# Reading a nanobody interface, one side chain at a time

The starting design is a nanobody that sets all three CDR loops against a metal-binding protein, on a surface made largely of helices and neighbouring loops.

Target sequence: MGERTEILVCIKCKRGTDVTDDGERPGQRLFDELQARGLPEGLDLRAVECLQNCDSGCSVALRGGGDKWTYLYGNLHEASHLDTLIEGAALYHETSDGLIPWRTRPEHFKRNCIARIPPLEDNNG

Starting nanobody: QLQLVESGGGLVQAGGSMRLSCAASRNDDIATMGWHRQAPGKQRELVAKIILKLTYYADSVKGRFTISRDNTKNTVYLQMNSLKVEDTAVYYCAAYLYGGSEYYWGQGTQVTVSS

Predicted complex (target, then binder):
């Protein structure tokens, strides 16, 4: 009933060096493991083809409603960061503007923010 | 160091109810508290957790289990109603700290549901 939060996962991620063309990509594994884990109400998972960050591990974007900043995070691994992603996305979901307060932000999110993108201005433009 | 102590487990008849409690040795730093369970021969699975006001329940327990948190006692509860034999497992309390990177775990408490 509130706005929803999208977790956009780059499924084309090669994590730099460890995949041949016919192997399962780390980004697809990250997506599949998140989907299998299940998400709290209000969080949605979405696959995207590329976020242009192959050298910084797998990338995920957090995107909310029209008044929220979108955040891009990197260096994500399915073996290590599934809980971090779900916890961080839940924290993001509870913000009004997409800005997780520094003190509550997961350690990984503090060190691995690639970019932030200002809110989209649909209804005023 | 964060320490988590579970209590409330034991033997219960199918259809019955049980309440688990987990007390944390600290307060103020904990973003998330929750419960996982591990049945014999199976992997540990998330049962329920509470992140601020946002809750999650596994599909297998929705409508039967309720998680709640008392921040003044730094304690999380799992109210388990309409228990089934397949709910039999060791139940582990888990907590995630603000600014953290991993969960802290309790020692577990056995819940056994008999038919």
């Amino acid at each position: 009933m509130g706005e929803r939060t999208e977790i956009l996962v780059c499924i084309k991620c090669k994590r730099g060096t460890d995949v041949t063309d016919d192997g399962e990509r780390p980004g697809q594994r990250l997506f599949d493991e998140l989907q299998a884990r299940g998400l709290p109400e209000g969080l949605d998972l979405r696959a995207v083809e590329c976020l242009q960050n192959c050298d910084s591990g797998c990338s995920v974007a957090l995107r909310g409603g029209g008044d929220k900043w979108t955040y891009l995070y990197g260096n994500l691994h399915e073996a290590s960061h599934l809980d971090t992603l779900i916890e961080g996305a839940a924290l993001y979901h509870e913000t009004s503007d997409g800005l997780i307060p520094w003190r509550t932000r997961p350690e990984h999110f503090k060190r691995n923010c690639i970019a932030r993108i200002p809110p989209l201005e649909d209804n005023n433009g | 160091q964060l320490q988590l102590v579970e209590s409330g487990g034991g033997l219960v008849q199918a259809g019955g109810s049980m309440r688990l409690s987990c007390a944390a040795s600290r307060n103020d730093d904990i973003a998330t508290m929750g419960w996982h369970r591990q049945a014999p021969g199976k992997q540990r699975e998330l049962v329920a957790k509470i992140i601020l006001k946002l809750t999650y329940y596994a599909d297998s327990v929705k409508g039967r289990f309720t998680i709640s948190r008392d921040n003044t006692k730094n304690t999380v509860y799992l109210q388990m109603n309409s228990l089934k034999v397949e709910d039999t497992a060791v139940y582990y309390c888990a907590a995630y700290l603000y600014g953290g990177s991993e969960y802290y775990w309790g020692q577990g408490t056995q819940v056994t549901v008999s038919s």

Numbering runs sequentially along each chain and follows no antibody scheme. The binder's Thr32, Ile51, Tyr96 and Tyr103 gather around Glu87 on a target helix. CDR2 reaches from that helix to the target's Gly38–Pro40 loop, while CDR3 meets target Thr104 and Glu107. The structures here are computed, so every effect on binding drawn from them is a prediction rather than a measurement.

Each variant is compared with the incumbent, the best design so far.

## 1. L54I

What happens when Leu54 in CDR2 becomes its isomer, isoleucine? The mutation is predicted to be harmful. Leucine rests against target Pro40 and Ala90, whereas the variant cannot be placed reliably. Branching closer to the backbone may fit this spot poorly.

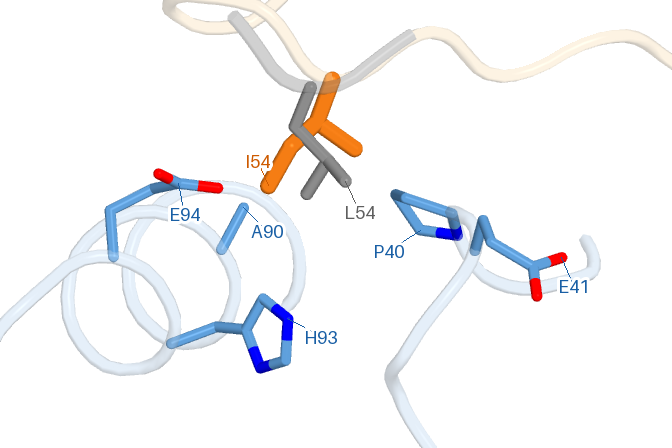
L54I with target Pro40, Ala90 and His93, showing the old side chain in gray, the new one in orange and target residues in blue. The close-ups each come from a single predicted structure, whose polar contacts are dashed; the discussion ignores those that don't recur across predictions.

## 2. Y56E

How does glutamate fare in place of Tyr56, also in CDR2? It is predicted to be harmful. The tyrosine lies along target Gly38, Leu39 and Pro40, and no dependable pose emerges with glutamate. That uncharged stretch probably offers little to repay stripping water from a carboxylate.

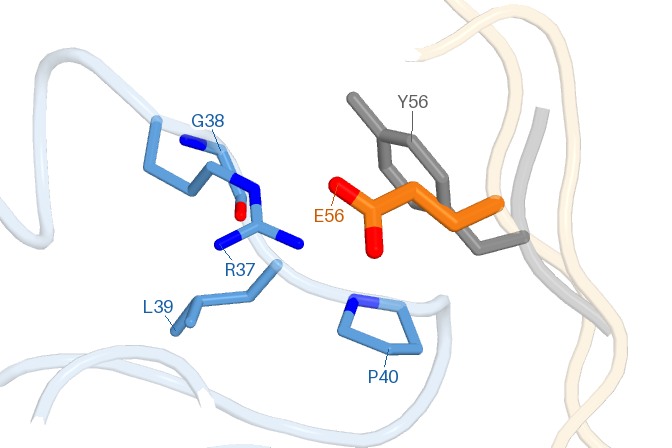
Y56E beside target Arg37, Gly38, Leu39 and Pro40.

## 3. Y56M

And if Tyr56 becomes methionine? This mutation is predicted to be helpful, and the variant becomes the incumbent. Methionine touches the same target residues, Gly38, Leu39 and Pro40, so the contacts alone do not explain the gain. A flexible, nonpolar chain may follow the loop more closely than a rigid ring.

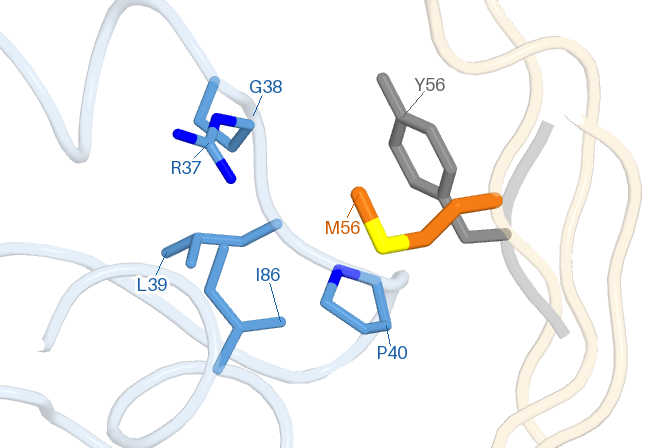
Y56M with target Gly38, Leu39, Pro40 and Ile86.

## 4. T32I

What does isoleucine do in place of Thr32 in CDR1? The predicted effect is very harmful. Threonine sits against target Glu87 and hydrogen-bonds to it, while the variant has no trustworthy placement. Isoleucine keeps the branched shape but adds bulk and lacks the hydroxyl, either of which could matter.

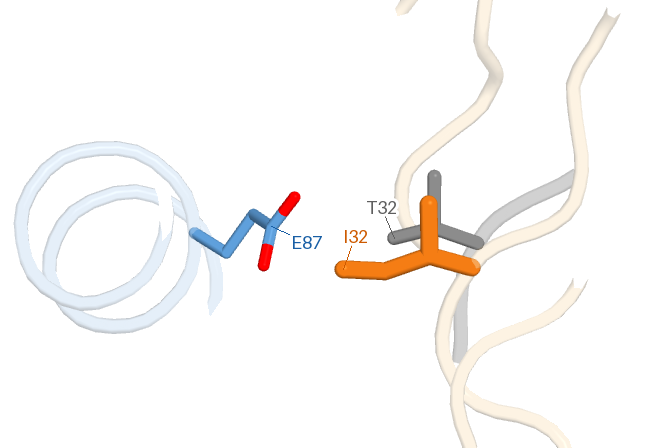
T32I next to target Glu87.

## 5. M56Q

Suppose the new Met56 becomes glutamine: what follows? The swap is predicted to be harmless but no improvement, so methionine stays. Glutamine still lies against target Leu39 and Pro40, and it hydrogen-bonds to the backbone of target Arg37 and Gly38. Taken with tyrosine and glutamate, this suggests a preference for flexible, uncharged side chains.

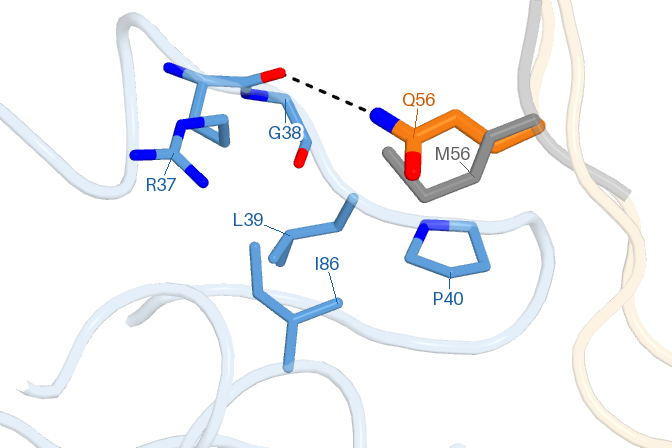
M56Q alongside target Arg37, Gly38, Leu39 and Pro40.

## 6. T32N

How does a polar residue, asparagine, compare with Thr32? It is predicted to be very harmful. With no reliable pose, nothing shows it recovering threonine's hydrogen bond to target Glu87. Since neither branching nor polarity alone suffices, the site seems to want a small side chain with a precisely placed hydroxyl.

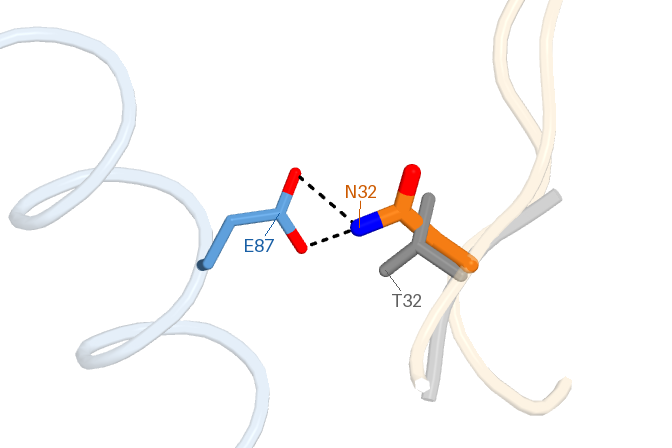
T32N with target Glu87.

## 7. G100H

What comes of replacing Gly100 in CDR3 with histidine? The prediction is that it is harmful. Glycine makes a backbone-to-backbone hydrogen bond with target Glu107, whereas histidine loses that bond and only grazes target Pro106. A side chain may keep the loop from taking the shape the bond requires.

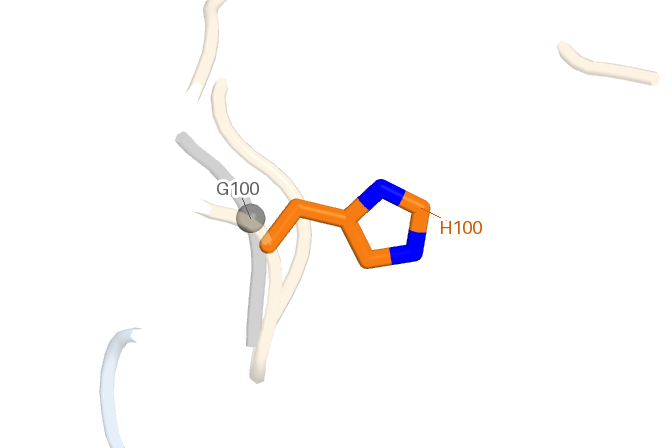
G100H, with no target residue near enough to draw.

## 8. Y98R

Where does arginine in place of CDR3's Tyr98 leave the design? Far behind the incumbent: the mutation is predicted to be very harmful. The tyrosine leans on target Leu91 and Thr104, and the variant finds no convincing pose. A charged, flexible chain is probably a poor substitute for that broad ring.

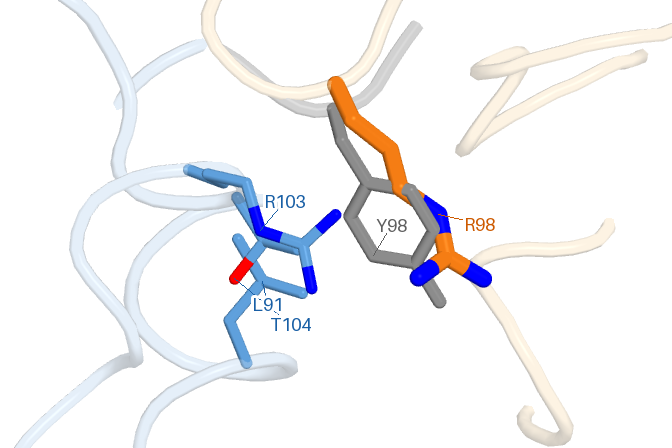
Y98R among target Leu91, Arg103 and Thr104.

## 9. L54D

What if Leu54 becomes aspartate? The change is predicted to be harmless, about level with the incumbent, which keeps leucine. There, leucine touches target Pro40, Ala90 and His93, while aspartate merely brushes target Glu41.

Neighbours may compensate. Binder Ile51 gains target Pro40, and binder Leu52 trades target Glu94 for Ala90, although binder Lys49 loses its salt bridge to target Glu87. Leucine's own hydrophobic contacts therefore appear replaceable.

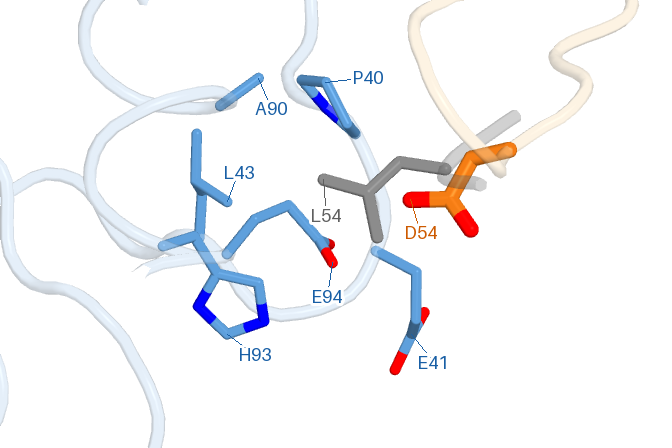
L54D with target Pro40, Glu41, Ala90 and His93.

## 10. L54G

And with glycine in place of Leu54? This is predicted to be very harmful. No side chain remains to meet target Pro40, Ala90 and His93, and the binder's placement becomes uncertain. Leucine and aspartate both branch one carbon farther out than isoleucine, while glycine loosens the backbone, so loop shape may matter more here than hydrophobicity.

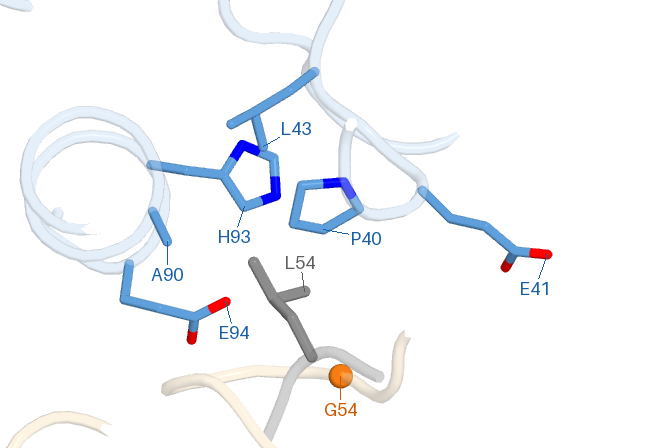
L54G laid onto the earlier design's pose, near target Pro40, Ala90 and His93.

## 11. Y103R

How does the design respond when its Tyr103, in CDR3, becomes arginine? A very harmful effect is predicted. The tyrosine rests on target Asp83 and Glu87 and hydrogen-bonds to the latter. Arginine could in principle pair with either acid, yet no credible pose results. The ring's shape and hydroxyl position may count for more than opposite charge.

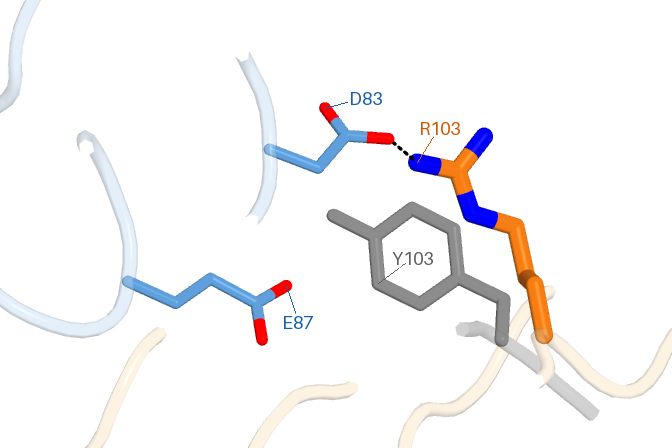
Binder mutation Y103R beside target Asp83 and Glu87.

## 12. G100R

What about arginine in place of Gly100? It is predicted to be harmful. Arginine finds no lasting partner, the backbone bond to target Glu107 disappears, and binder Gly99 loses its own backbone bond to target Thr104. As with histidine, a large side chain seems to disturb the loop's approach.

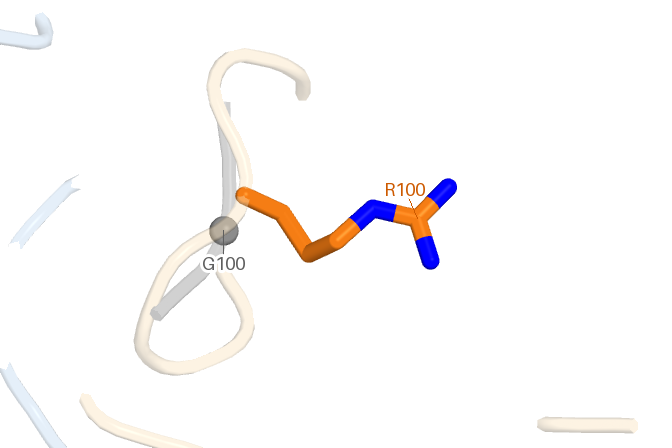
G100R, with no target residue within drawing distance.

## 13. A31L

What happens when Ala31 in CDR1 grows into leucine? The mutation is predicted to be very helpful, and it joins Met56 in the new incumbent. Alanine has no consistent contact with the target, but leucine reaches target Leu91. Binder Leu52 and Tyr98 also border that residue, so the longer chain plausibly completes a hydrophobic cluster and shields it from water.

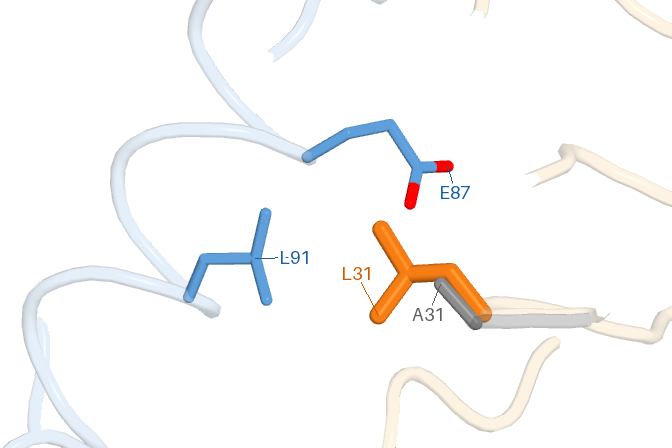
A31L with target Glu87 and Leu91.

## 14. Y96K

How does lysine serve in place of Tyr96 in CDR3? It is predicted to be very harmful. Lysine touches target Glu87, as tyrosine does, and adds a salt bridge to it. Further bridges link binder Asp29 to target Arg103 and binder Lys49 to target Asp83.

However, binder Thr32 loses both its hydrogen bond and its packing with target Glu87, and binder Met56 leaves target Gly38. The new charge pairs, which must compete with water, apparently cannot repay the lost fit.

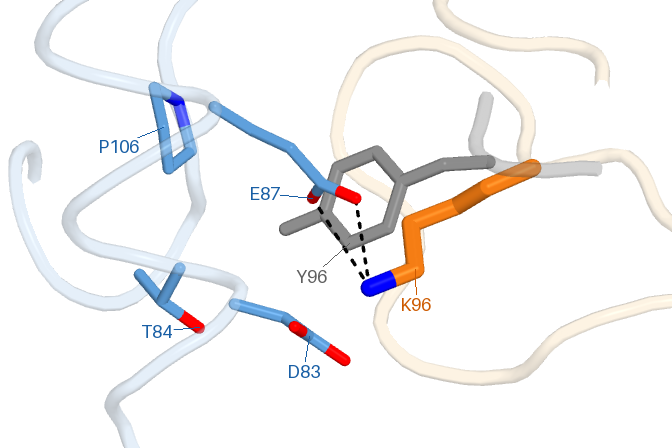
Y96K near target Asp83, Thr84, Glu87 and Pro106.

## 15. Y98R with Leu31 present

What does Y98R do now that the binder carries Leu31? Once again it is predicted to be very harmful, this time with a pose to inspect. Arginine keeps tyrosine's contact with target Thr104 but loses target Leu91. The backbone bonds from binder Gly99 to target Thr104 and from binder Gly100 to target Glu107 also vanish, suggesting that the ring helps position the glycines.

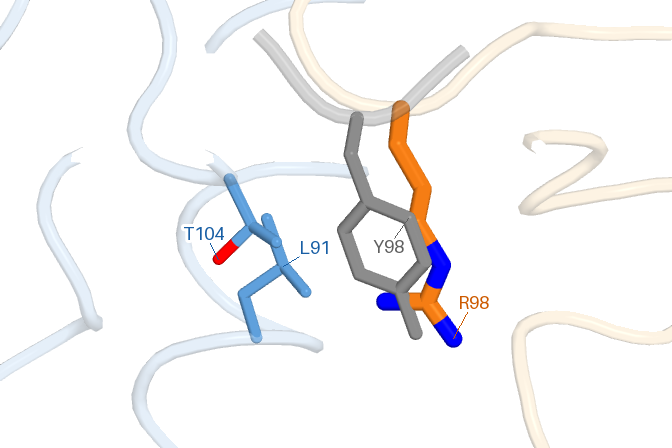
Y98R next to target Leu91 and Thr104.

## 16. G99L

What follows if Gly99 in CDR3 becomes leucine? The change is predicted to be harmful, so glycine stays. Its backbone hydrogen bond with target Thr104 gives way to simple packing, and binder Gly100 loses its bond to target Glu107. Binder Leu31 picks up a contact with target Glu87, apparently too little to offset those losses.

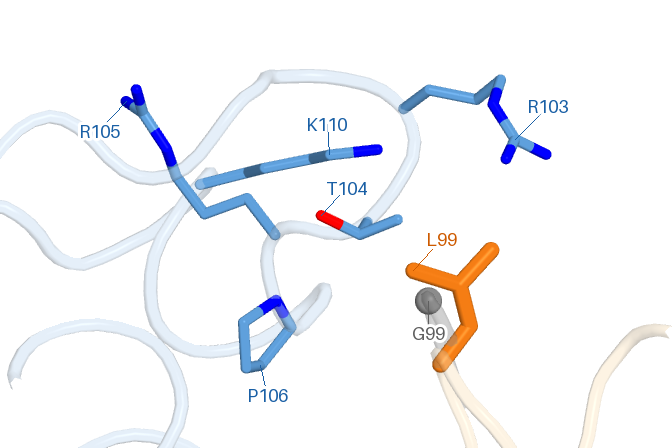
G99L with target Arg103, Thr104, Arg105 and Pro106.

## The final design and what the target wants

The best design of the series carries A31L and Y56M. It is predicted to bind far better than the start, and its modelled interface is moderately confident.

Final nanobody: QLQLVESGGGLVQAGGSMRLSCAASRNDDILTMGWHRQAPGKQRELVAKIILKLTMYADSVKGRFTISRDNTKNTVYLQMNSLKVEDTAVYYCAAYLYGGSEYYWGQGTQVTVSS

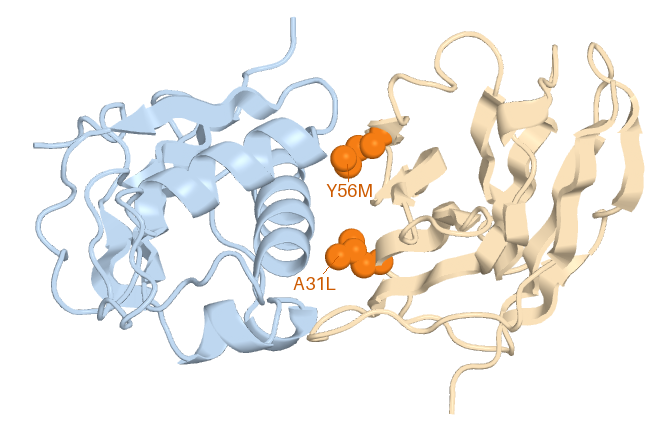
The final complex, with the target in pale blue, the binder in pale orange and the A31L and Y56M side chains as orange spheres.

Around target Glu87, the predictions favor a closely fitted set of binder residues: the small hydroxyl-bearing Thr32 and the rings of Tyr96 and Tyr103, accompanied by Lys49 and Ile51. Around target Leu91, they favor nonpolar cover from binder Leu31 and Tyr98, alongside Leu52.

Along the target's Gly38–Pro40 loop, binder position 56 does best with a flexible, uncharged chain, methionine or glutamine. Binder position 54 accepts leucine or aspartate. Glycine is favored at binder positions 99 and 100, where the backbone itself bonds to target Thr104 and Glu107.

In the binder, the predictions argue against isoleucine or asparagine at 32, isoleucine or glycine at 54, glutamate at 56 and bulky residues at 99 or 100. They also weigh heavily against trading the contacting CDR3 tyrosines for positive charges, however acidic the target surface looks.